Designing a minibinder for a Stigmatella DUF4878 protein

The target was a DUF4878 domain-containing protein from Stigmatella. Its binding site combined a largely hydrophobic helical surface with neighboring loops and strands.

Target sequence: MTPCRFARGLLWPRSSAMRPAMPLLVLTLLALAGCGQSTPVAAYETFHAQVQKRDYKKAYAALSQATRDGVARQGEAVLKASGGAVKAEPYELFFSNSALPPDVTEVTLLREEGDKATVRVLFSGQTREVRLVREASEWKIDLSDSIKP

Starting binder, 74 residues: MSEEKRRSRERLFELVKKRLRLVAEGASREELEEVIREMREAAPFGQIKELFEEILAILFKFGVEDGTFIFYQQ

A model of the two together, with the target as the first chain:
């Protein structure tokens, strides 16, 4: 009383049904991979690459809101010091004393706790810890502890 | 106020704006160093020199060291 066993091979032409789905899955995976900044390490590497290319608007957008607020306060100080004559764009101010950084040889996740993370960045014989915060599902570089109020 | 001092101050502010734009556009180190020389020449007078140094301190507050973007505190 098990007639289904004998008809399995004829009911599933597997070769034609499986092939159309593979291109859609690949396209979906490529779209997800293109979102970027899904991990703290990836977010830092993207930021560093943007600075290396001198894409300062994009690099600045990768900073946390708290960091950007600190830079904006310094822009207000420039405006005040100049008597209203100099209105600096925040990204121009943030990168006003920039040199091209050396290549990063390694970025390692040290801690990730909820919406906070720390990565270790290795440059030619030096290491630094960089804090990140997650804002609206994106990891941002957080330098707010280094900016005076 | 002296017309000479007003012209010097206006020149300084135009050079500060020029430096900010050149940084944003990825200008070479040589181009940026030339603008600093022009800014120094534009700020030879006492009060204008003090203004230049105040603005310069703000501009150099944000340091990039070995790609870590460490801020130096004053």
């Amino acid at each position: 009383m098990t007639p289904c066993r004998f008809a399995r091979g004829l009911l599933w032409p597997r070769s034609s049904a499986m092939r159309p789905a593979m291109p859609l899955l690949v396209l979906t995976l490529l779209a997800l991979a293109g979102c970027g900044q899904s991990t703290p390490v990836a977010a830092y590497e993207t930021f560093h690459a943007q600075v290396q290319k001198r894409d300062y608007k994009k690099a600045y957008a990768a900073l946390s809101q708290a960091t950007r607020d600190g830079v904006a306060r310094q822009g207000e100080a420039v405006l005040k010091a100049s008597g209203g004559a100099v209105k600096a764009e925040p990204y121009e101010l943030f990168f006003s004393n920039s040199a091209l950084p050396p290549d990063v040889t390694e970025v390692t996740l040290l801690r990730e706790e909820g919406d906070k993370a720390t990565v270790r960045v290795l440059f030619s014989g030096q290491t630094r810890e960089v804090r990140l915060v997650r804002e609206a599902s994106e990891w941002k570089i957080d330098l707010s502890d280094s900016i005076k109020p | 106020m002296s017309e000479e001092k007003r012209r010097s101050r206006e020149r300084l502010f135009e050079l500060v704006k020029k430096r900010l734009r050149l940084v944003a556009e990825g200008a070479s180190r040589e181009e940026l160093e030339e603008v600093i020389r022009e800014m120094r020449e534009a700020a030879p007078f006492g009060q204008i020199k003090e203004l230049f140094e105040e603005i310069l301190a703000i501009l150099f507050k944000f340091g990039v060291e070995d790609g870590t973007f460490i801020f130096y505190q004053q």

At the start, the binder's first helix lay against target residues including Val86, Glu92 and Ser96. Its third helix placed Ile58 against target Ala77 and Val78, and Phe62 among target Val71, Gln74, Leu93 and Phe94, while its C-terminal loop reached target Phe47 and Phe123.

All structures and binding effects described here were computed, and none was measured. Each candidate was compared with its parent, the best design up to that point, and its changes were carried forward only if it became the new parent.

1. The candidate with Ala27 to Trp, Ile58 to Met, Asp66 to Ile and Gln74 to His was predicted to bind far less tightly than the parent. Of these binder residues, only Ile58 had been firmly engaged, against target Ala77 and Val78. The candidate could not be placed reliably, and no single change could be blamed.

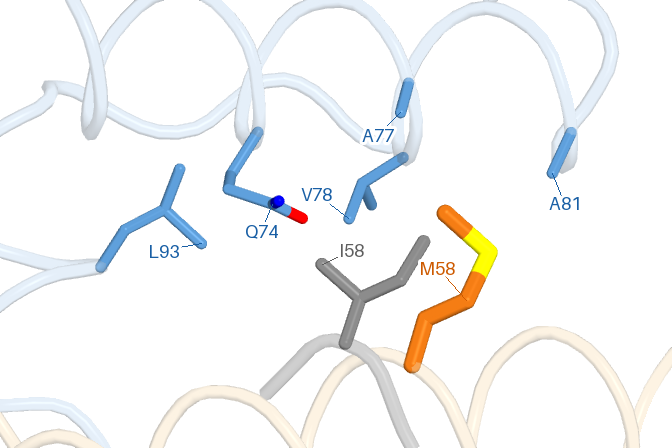
Ile58 to Met near target Ala77, Val78 and Leu93, with the old side chain gray, the new one orange and target residues blue. In every panel, a dashed line is a polar contact in that particular model; the description keeps to bonds found in a majority of the models.

2. Introducing Lys5 to Glu and Phe69 to Pro improved predicted binding. Position 5 stayed off the interface. In the binder's terminal loop, Phe69 had touched target Phe47 and Val51; proline kept Phe47 and exchanged Val51 for Phe94 and Ile141. Its rigid ring may have suited this hydrophobic patch, though neither change was tested alone. This candidate became the parent.

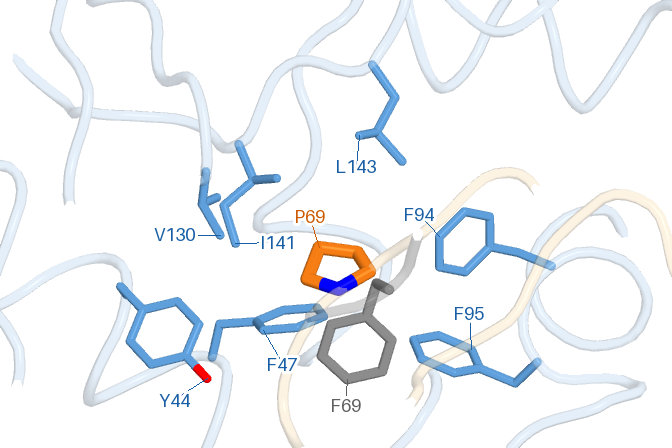
Phe69 to Pro near target Phe47, Phe94 and Ile141.

3. The Ala24 to Leu candidate was expected to bind about as well as the parent. In the first helix, leucine kept alanine's contacts with target Tyr91 and Glu92 and added Tyr56. However, binder Leu20 and Val23 lost target Ala88 and Phe95, respectively, perhaps cancelling the gain. The change was not kept.

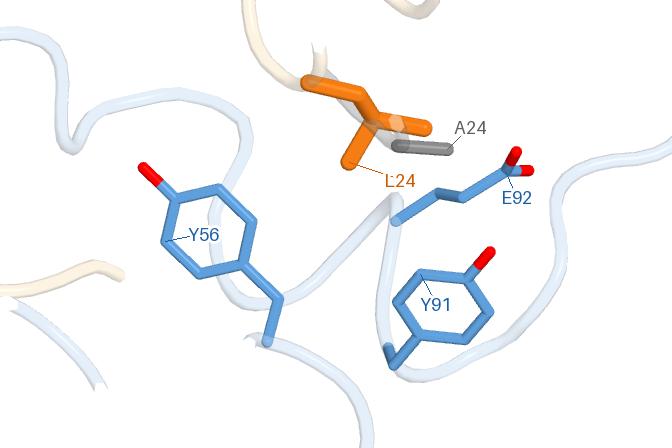
Ala24 to Leu beside target Tyr56, Tyr91 and Glu92.

4. When Val16 to Asp and Phe62 to Ile were made, modelled binding was severely compromised. Val16 had rested against target Val86, and Phe62 had occupied the pocket around target Leu93 and Phe94. No dependable complex emerged. A charge against a nonpolar surface and the loss of an aromatic ring were both plausible causes.

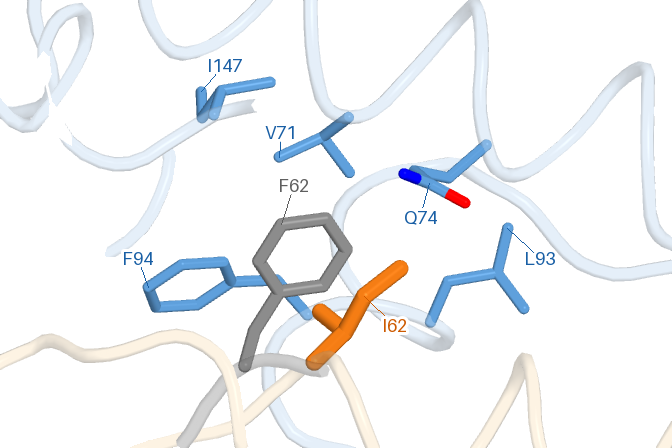
Phe62 to Ile among target Val71, Gln74, Leu93, Phe94 and Ile147.

5. The Phe60 to Lys candidate was predicted to bind far more tightly, and became the parent. The third-helix phenylalanine had pressed against polar target Asn97, which lysine only grazed. The binder shifted, bringing its Val23 to target Tyr91, Arg29 to target Leu100 and Ile36 to target Asn97, while giving up some contacts, including Asp66's salt bridge to target Arg128. Removing the bulky ring probably let it settle more favorably.

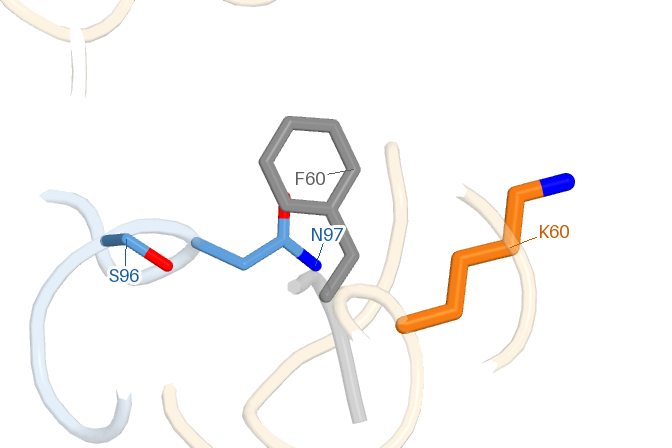
Phe60 to Lys beside target Ser96 and Asn97.

6. Introducing Phe13 to Met and Phe62 to Trp brought a large decline in predicted binding. In the first helix, methionine kept target Ser82 and Ala85 but lost Val86. Tryptophan reached target Leu143 and hydrogen-bonded to Gln74 but lost Leu93, while binder Lys61 lost its own bond to target Gln74. Either replacement may have fitted less well than phenylalanine.

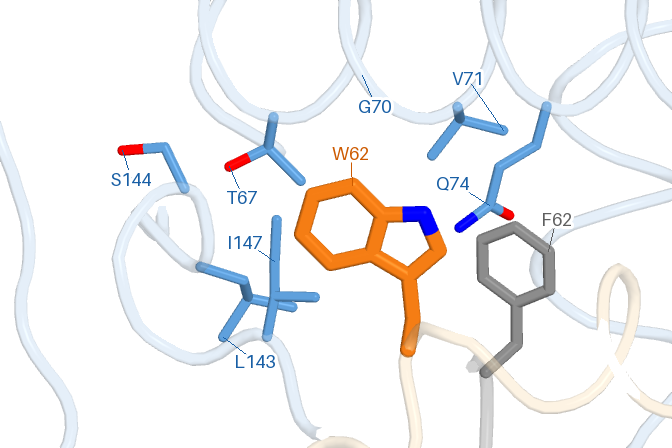
Phe62 to Trp near target Val71, Gln74, Leu143 and Ile147.

7. The Leu32 to Lys candidate was expected to bind less tightly. The second-helix leucine had only brushed target Phe95 and Ser98, whereas lysine hydrogen-bonded to their backbones. Binder Arg29 and Ile36 lost their contacts with target Leu100 and Asn97. The new bonds may not have repaid those losses and the cost of partly burying a charge.

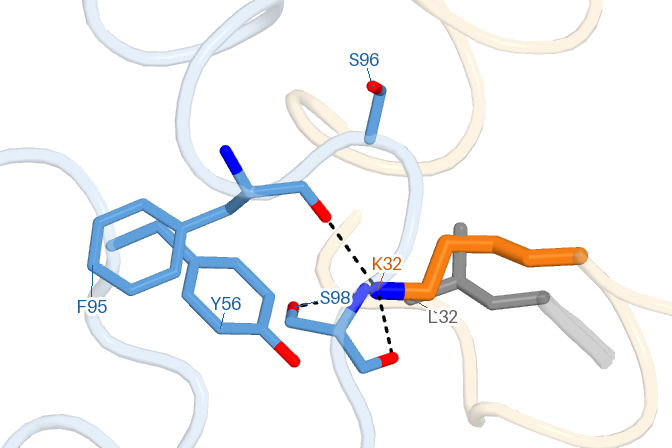
Leu32 to Lys near target Phe95 and Ser98.

8. When Ile58 to Ser was made, computed binding was greatly weakened. Isoleucine had covered target Gln74, Ala77 and Val78. Serine offered only a hydrogen bond to target Gln74, and binder Lys61 lost its bond to that residue. This isolated change suggested that the target helix needed nonpolar bulk here, for which a small hydroxyl was a poor substitute.

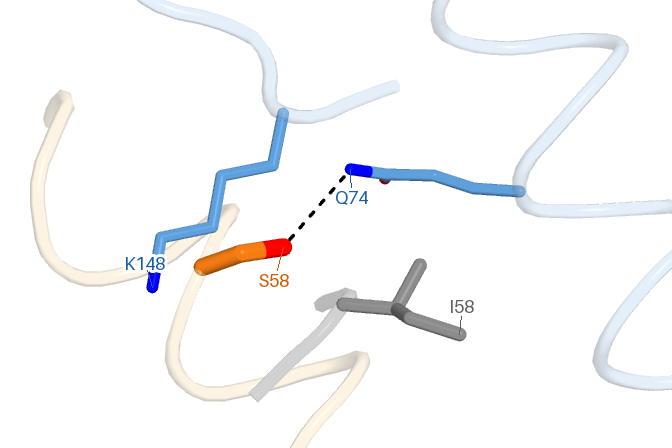
Ile58 to Ser near target Gln74 and Lys148, with the old binder laid onto the new pose.

9. The candidate with Gly46 to Val, Ile48 to Pro, Val64 to Ser and Phe71 to Trp was predicted to bind more tightly. Positions 46 and 48 stayed off the interface. Trp71 kept target Phe47, Phe94 and Leu143, lost Val51 and Phe95, and hydrogen-bonded to Tyr44; unlike phenylalanine, tryptophan has a donor in its ring. Where Val64 had grazed target Asn97, the Ser64 backbone bonded to it, and binder Gly67 gained backbone bonds with target Ala99 and Leu100. The credit could not be divided, and all four changes entered the new parent.

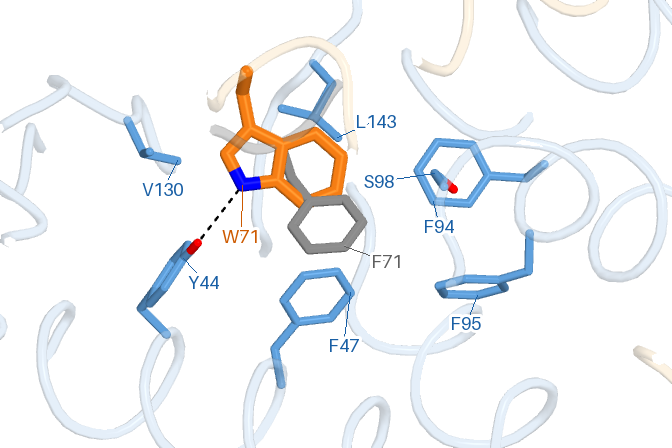
Phe71 to Trp among target Tyr44, Phe47, Phe94 and Leu143.

10. Introducing Asp66 to Ile lowered predicted binding. Aspartate had only skimmed target Leu100, and isoleucine found no lasting partner. Backbone hydrogen bonds from binder Leu59 to target Asn97 and binder Gly67 to target Leu100 disappeared, so aspartate may have helped indirectly by supporting the loop's shape.

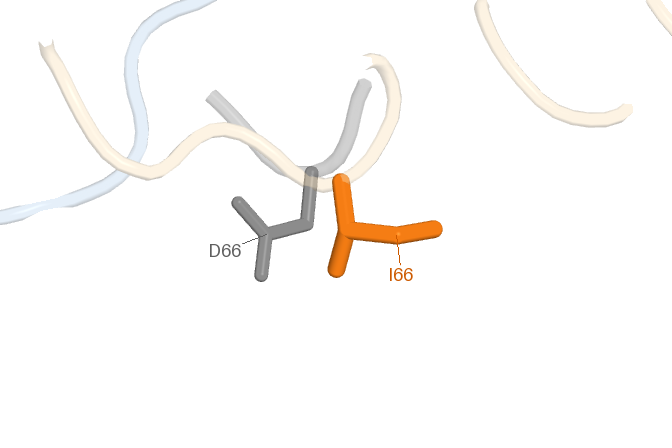
Asp66 to Ile, with no target residue close enough to be drawn.

11. The candidate with Arg19 to Ser and Val23 to Leu was expected to bind far less tightly. In the first helix, Arg19 had hydrogen-bonded to target Asn97 and the Ser96 backbone, while Val23 had nestled among target Tyr56, Tyr91, Glu92 and Phe95. Serine was perhaps too short or leucine too large, but there was no trustworthy pose to distinguish these explanations.

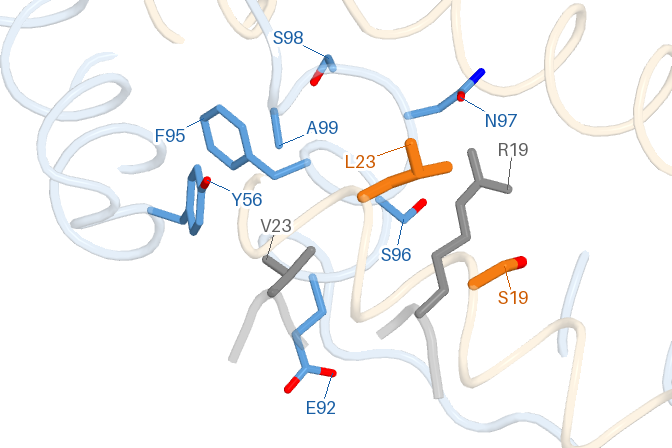
Val23 to Leu and Arg19 to Ser, laid onto the parent's pose, near target Tyr56, Phe95, Ser96 and Asn97.

12. When Leu20 to Tyr and Ala27 to Trp were made, modelled binding suffered greatly. Tyrosine kept leucine's contacts with target Ala88, Glu92 and Leu93 and added Val86 and Ser96. Position 27, previously marginal, gained a backbone bond to target Arg54. Yet binder Leu59 lost its hold on target Asn97, suggesting that the added bulk disturbed the fit elsewhere.

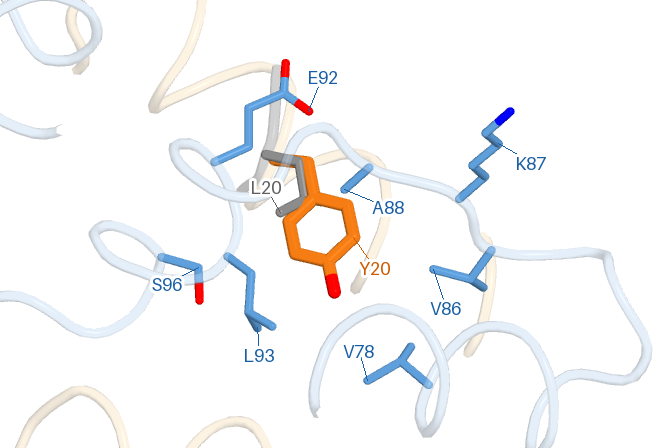
Leu20 to Tyr among target Val86, Ala88, Glu92, Leu93 and Ser96.

13. The candidate with Leu59 to Gln and Thr68 to Tyr was predicted to bind far more weakly. Leu59 had lain against target Asn97 and bonded to it through the backbone, while Thr68 had lightly touched the same target loop. The new binding arrangement was uncertain. Glutamine could in principle make the same backbone bond, so altered packing or crowding by tyrosine seemed likelier causes.

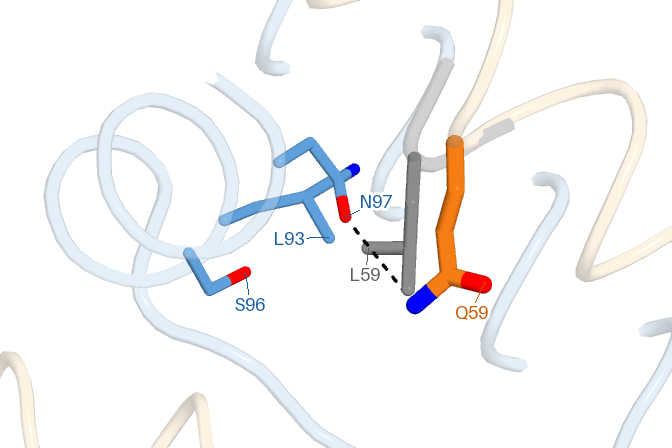
Leu59 to Gln near target Leu93, Ser96 and Asn97.

14. Introducing Trp71 to Phe and Gln73 to Asn gave a decline in computed binding. Phenylalanine retained target Phe47 and Phe94 and traded Leu143 for Phe95, but both binder positions 71 and 72 lost hydrogen bonds to target Tyr44. Asn73 lacked glutamine's backbone bond to target Arg128. The result was consistent with a role for tryptophan without isolating it.

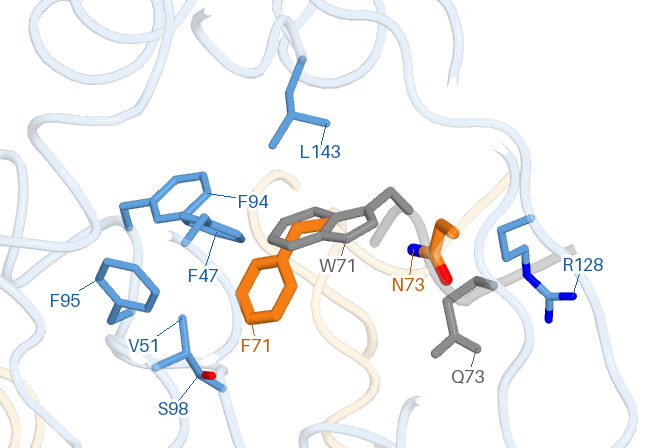
Trp71 to Phe and Gln73 to Asn near target Phe47, Phe94, Arg128 and Leu143.

15. The candidate with Ala27 to Glu, Ile58 to Leu, Phe62 to Met and Pro69 to Arg was expected to bind much less tightly. Position 27 remained peripheral, and Leu58 kept target Ala77 and Val78. Met62 lost target Ile147, and Arg69 lost proline's contacts with target Ser98 and Pro101. The binder shifted and shed bonds to target Asn97 and Ala99, suggesting a loosened terminal loop.

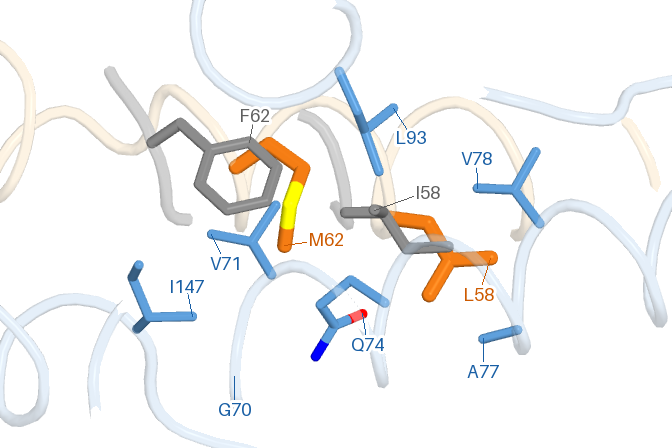
Phe62 to Met and Ile58 to Leu near target Val71, Ala77, Val78 and Ile147.

16. When Gly67 to Phe and Tyr72 to Phe were made, predicted binding was weakened. Phe67 reached target Phe94, Ser146 and Ile147 but gave up glycine's backbone bonds with target Ala99 and Leu100. Position 72 lost its bonds to target Tyr44 and Arg128 and its contacts with target Pro102, Val104 and Phe123. The new packing apparently did not compensate.

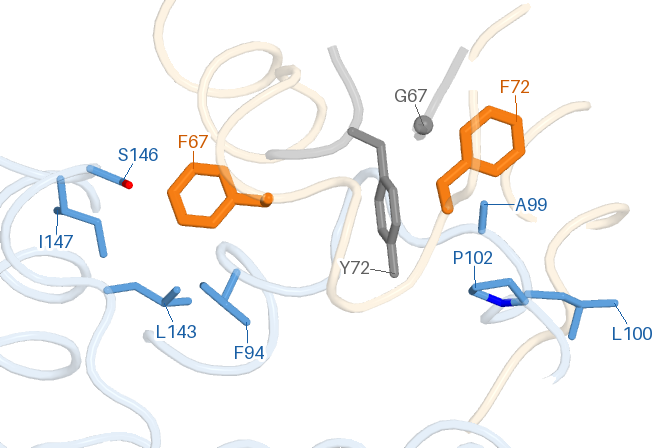
Tyr72 to Phe and Gly67 to Phe near target Phe94, Ala99, Leu100 and Ile147, with the old binder laid onto the new pose.

17. The candidate with Phe13 to Tyr, Ala27 to Leu, Glu54 to Trp and Phe62 to Ile was predicted to bind far less tightly. Positions 13 and 54 kept their partners, and Leu27 gained a backbone bond to target Arg54. Ile62 lost target Val71 and Ile147, while binder Leu59 and Gly63 lost bonds to target Asn97. An underfilled pocket was one plausible cause.

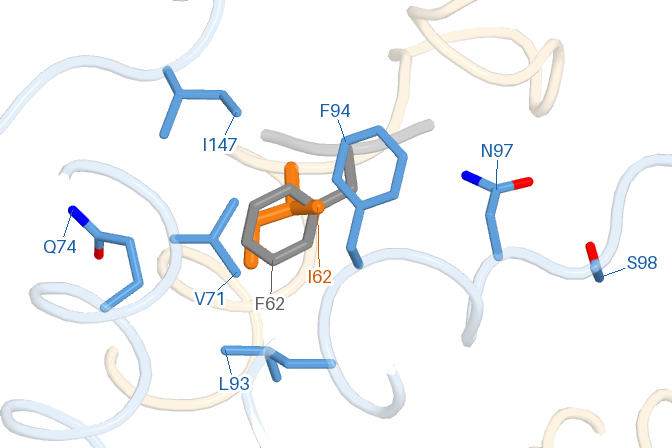
Phe62 to Ile near target Val71, Leu93, Phe94, Asn97 and Ile147.

18. Introducing Gly67 to Phe and Thr68 to Phe produced a steep fall in modelled binding. Phe67 exchanged backbone bonds with target Ala99 and Leu100 for contacts with target Phe94 and Leu143. Position 68, only loosely engaged before, met target Pro101. The binder shifted and lost contacts with target Asn97, perhaps because its loop could not accommodate both rings in place.

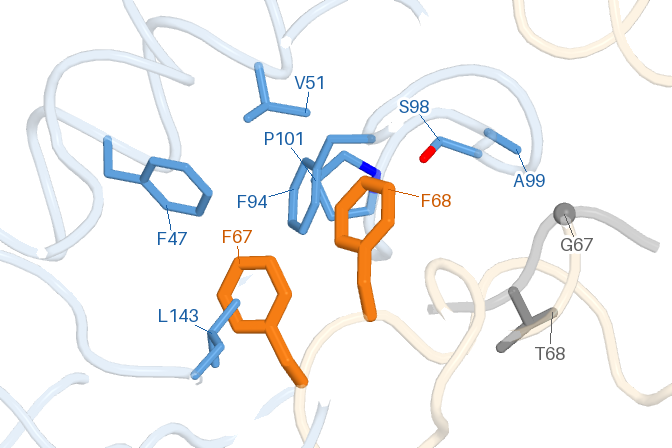
Gly67 to Phe and Thr68 to Phe near target Phe94, Ala99, Pro101 and Leu143, with the old binder laid onto the new pose.

19. The candidate with Phe13 to Gln and Lys17 to Asn was expected to bind far more weakly. Phe13 had spanned target Ser82, Ala85 and Val86, whereas glutamine kept only Ala85. Asn17 engaged more closely than lysine had, touching target Val86 and bonding to the Ala85 backbone, but this probably could not replace the ring's broad nonpolar surface.

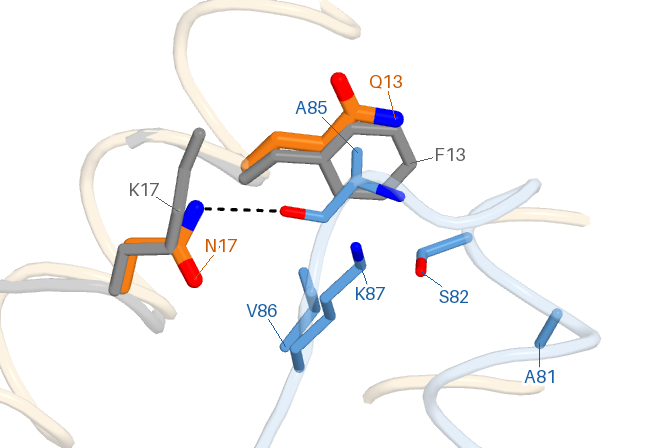
Phe13 to Gln and Lys17 to Asn near target Ser82, Ala85 and Val86.

The best design overall was candidate 9, which had a confidently modelled interface and was predicted to bind far better than the start. It carried Lys5 to Glu, Gly46 to Val, Ile48 to Pro, Phe60 to Lys, Val64 to Ser, Phe69 to Pro and Phe71 to Trp.

Final sequence: MSEEERRSRERLFELVKKRLRLVAEGASREELEEVIREMREAAPFVQPKELFEEILAILKKFGSEDGTPIWYQQ

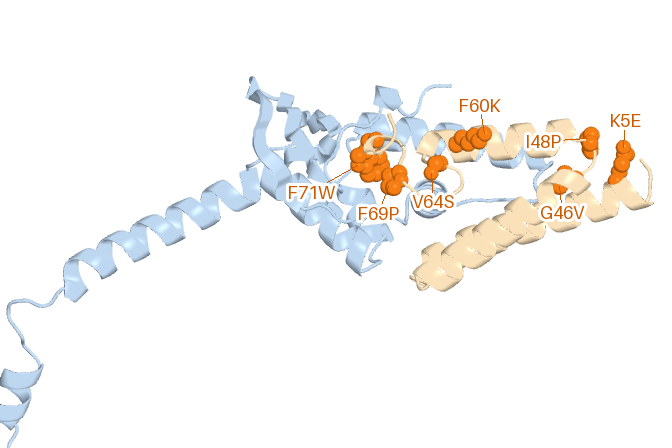
The final complex, with the target pale blue, the binder pale orange and side chains that differ from the start as orange spheres.

Against this target, the predictions favored well-fitted hydrophobic side chains on the binder's helices: Phe13 over target Ala85 and Val86, Leu20 and Val23 around target Glu92, Ile58 on target Ala77 and Val78, and Phe62 between target Val71 and Phe94. Beside target Asn97 they favored flexible, polar Lys60 over a ring, along with hydrogen bonds from Arg19 and the binder's backbone. Among these positions, the evidence was cleanest for 58 and 60, each changed alone.

In the terminal loop, the favored design kept Asp66, used Gly67 to pair with the target backbone, rested Pro69 against target Ser98 and Pro101, and offered target Tyr44 two aromatic residues able to hydrogen-bond, Trp71 and Tyr72. The predictions argued against a small polar residue at 58, lysine at 32 and isoleucine at 66, and, from combined changes, against replacing Phe13 or Phe62 or adding bulk at 20 or 67. Extra local contacts seldom helped when they cost the binder its hold on the target loop from Asn97 to Leu100.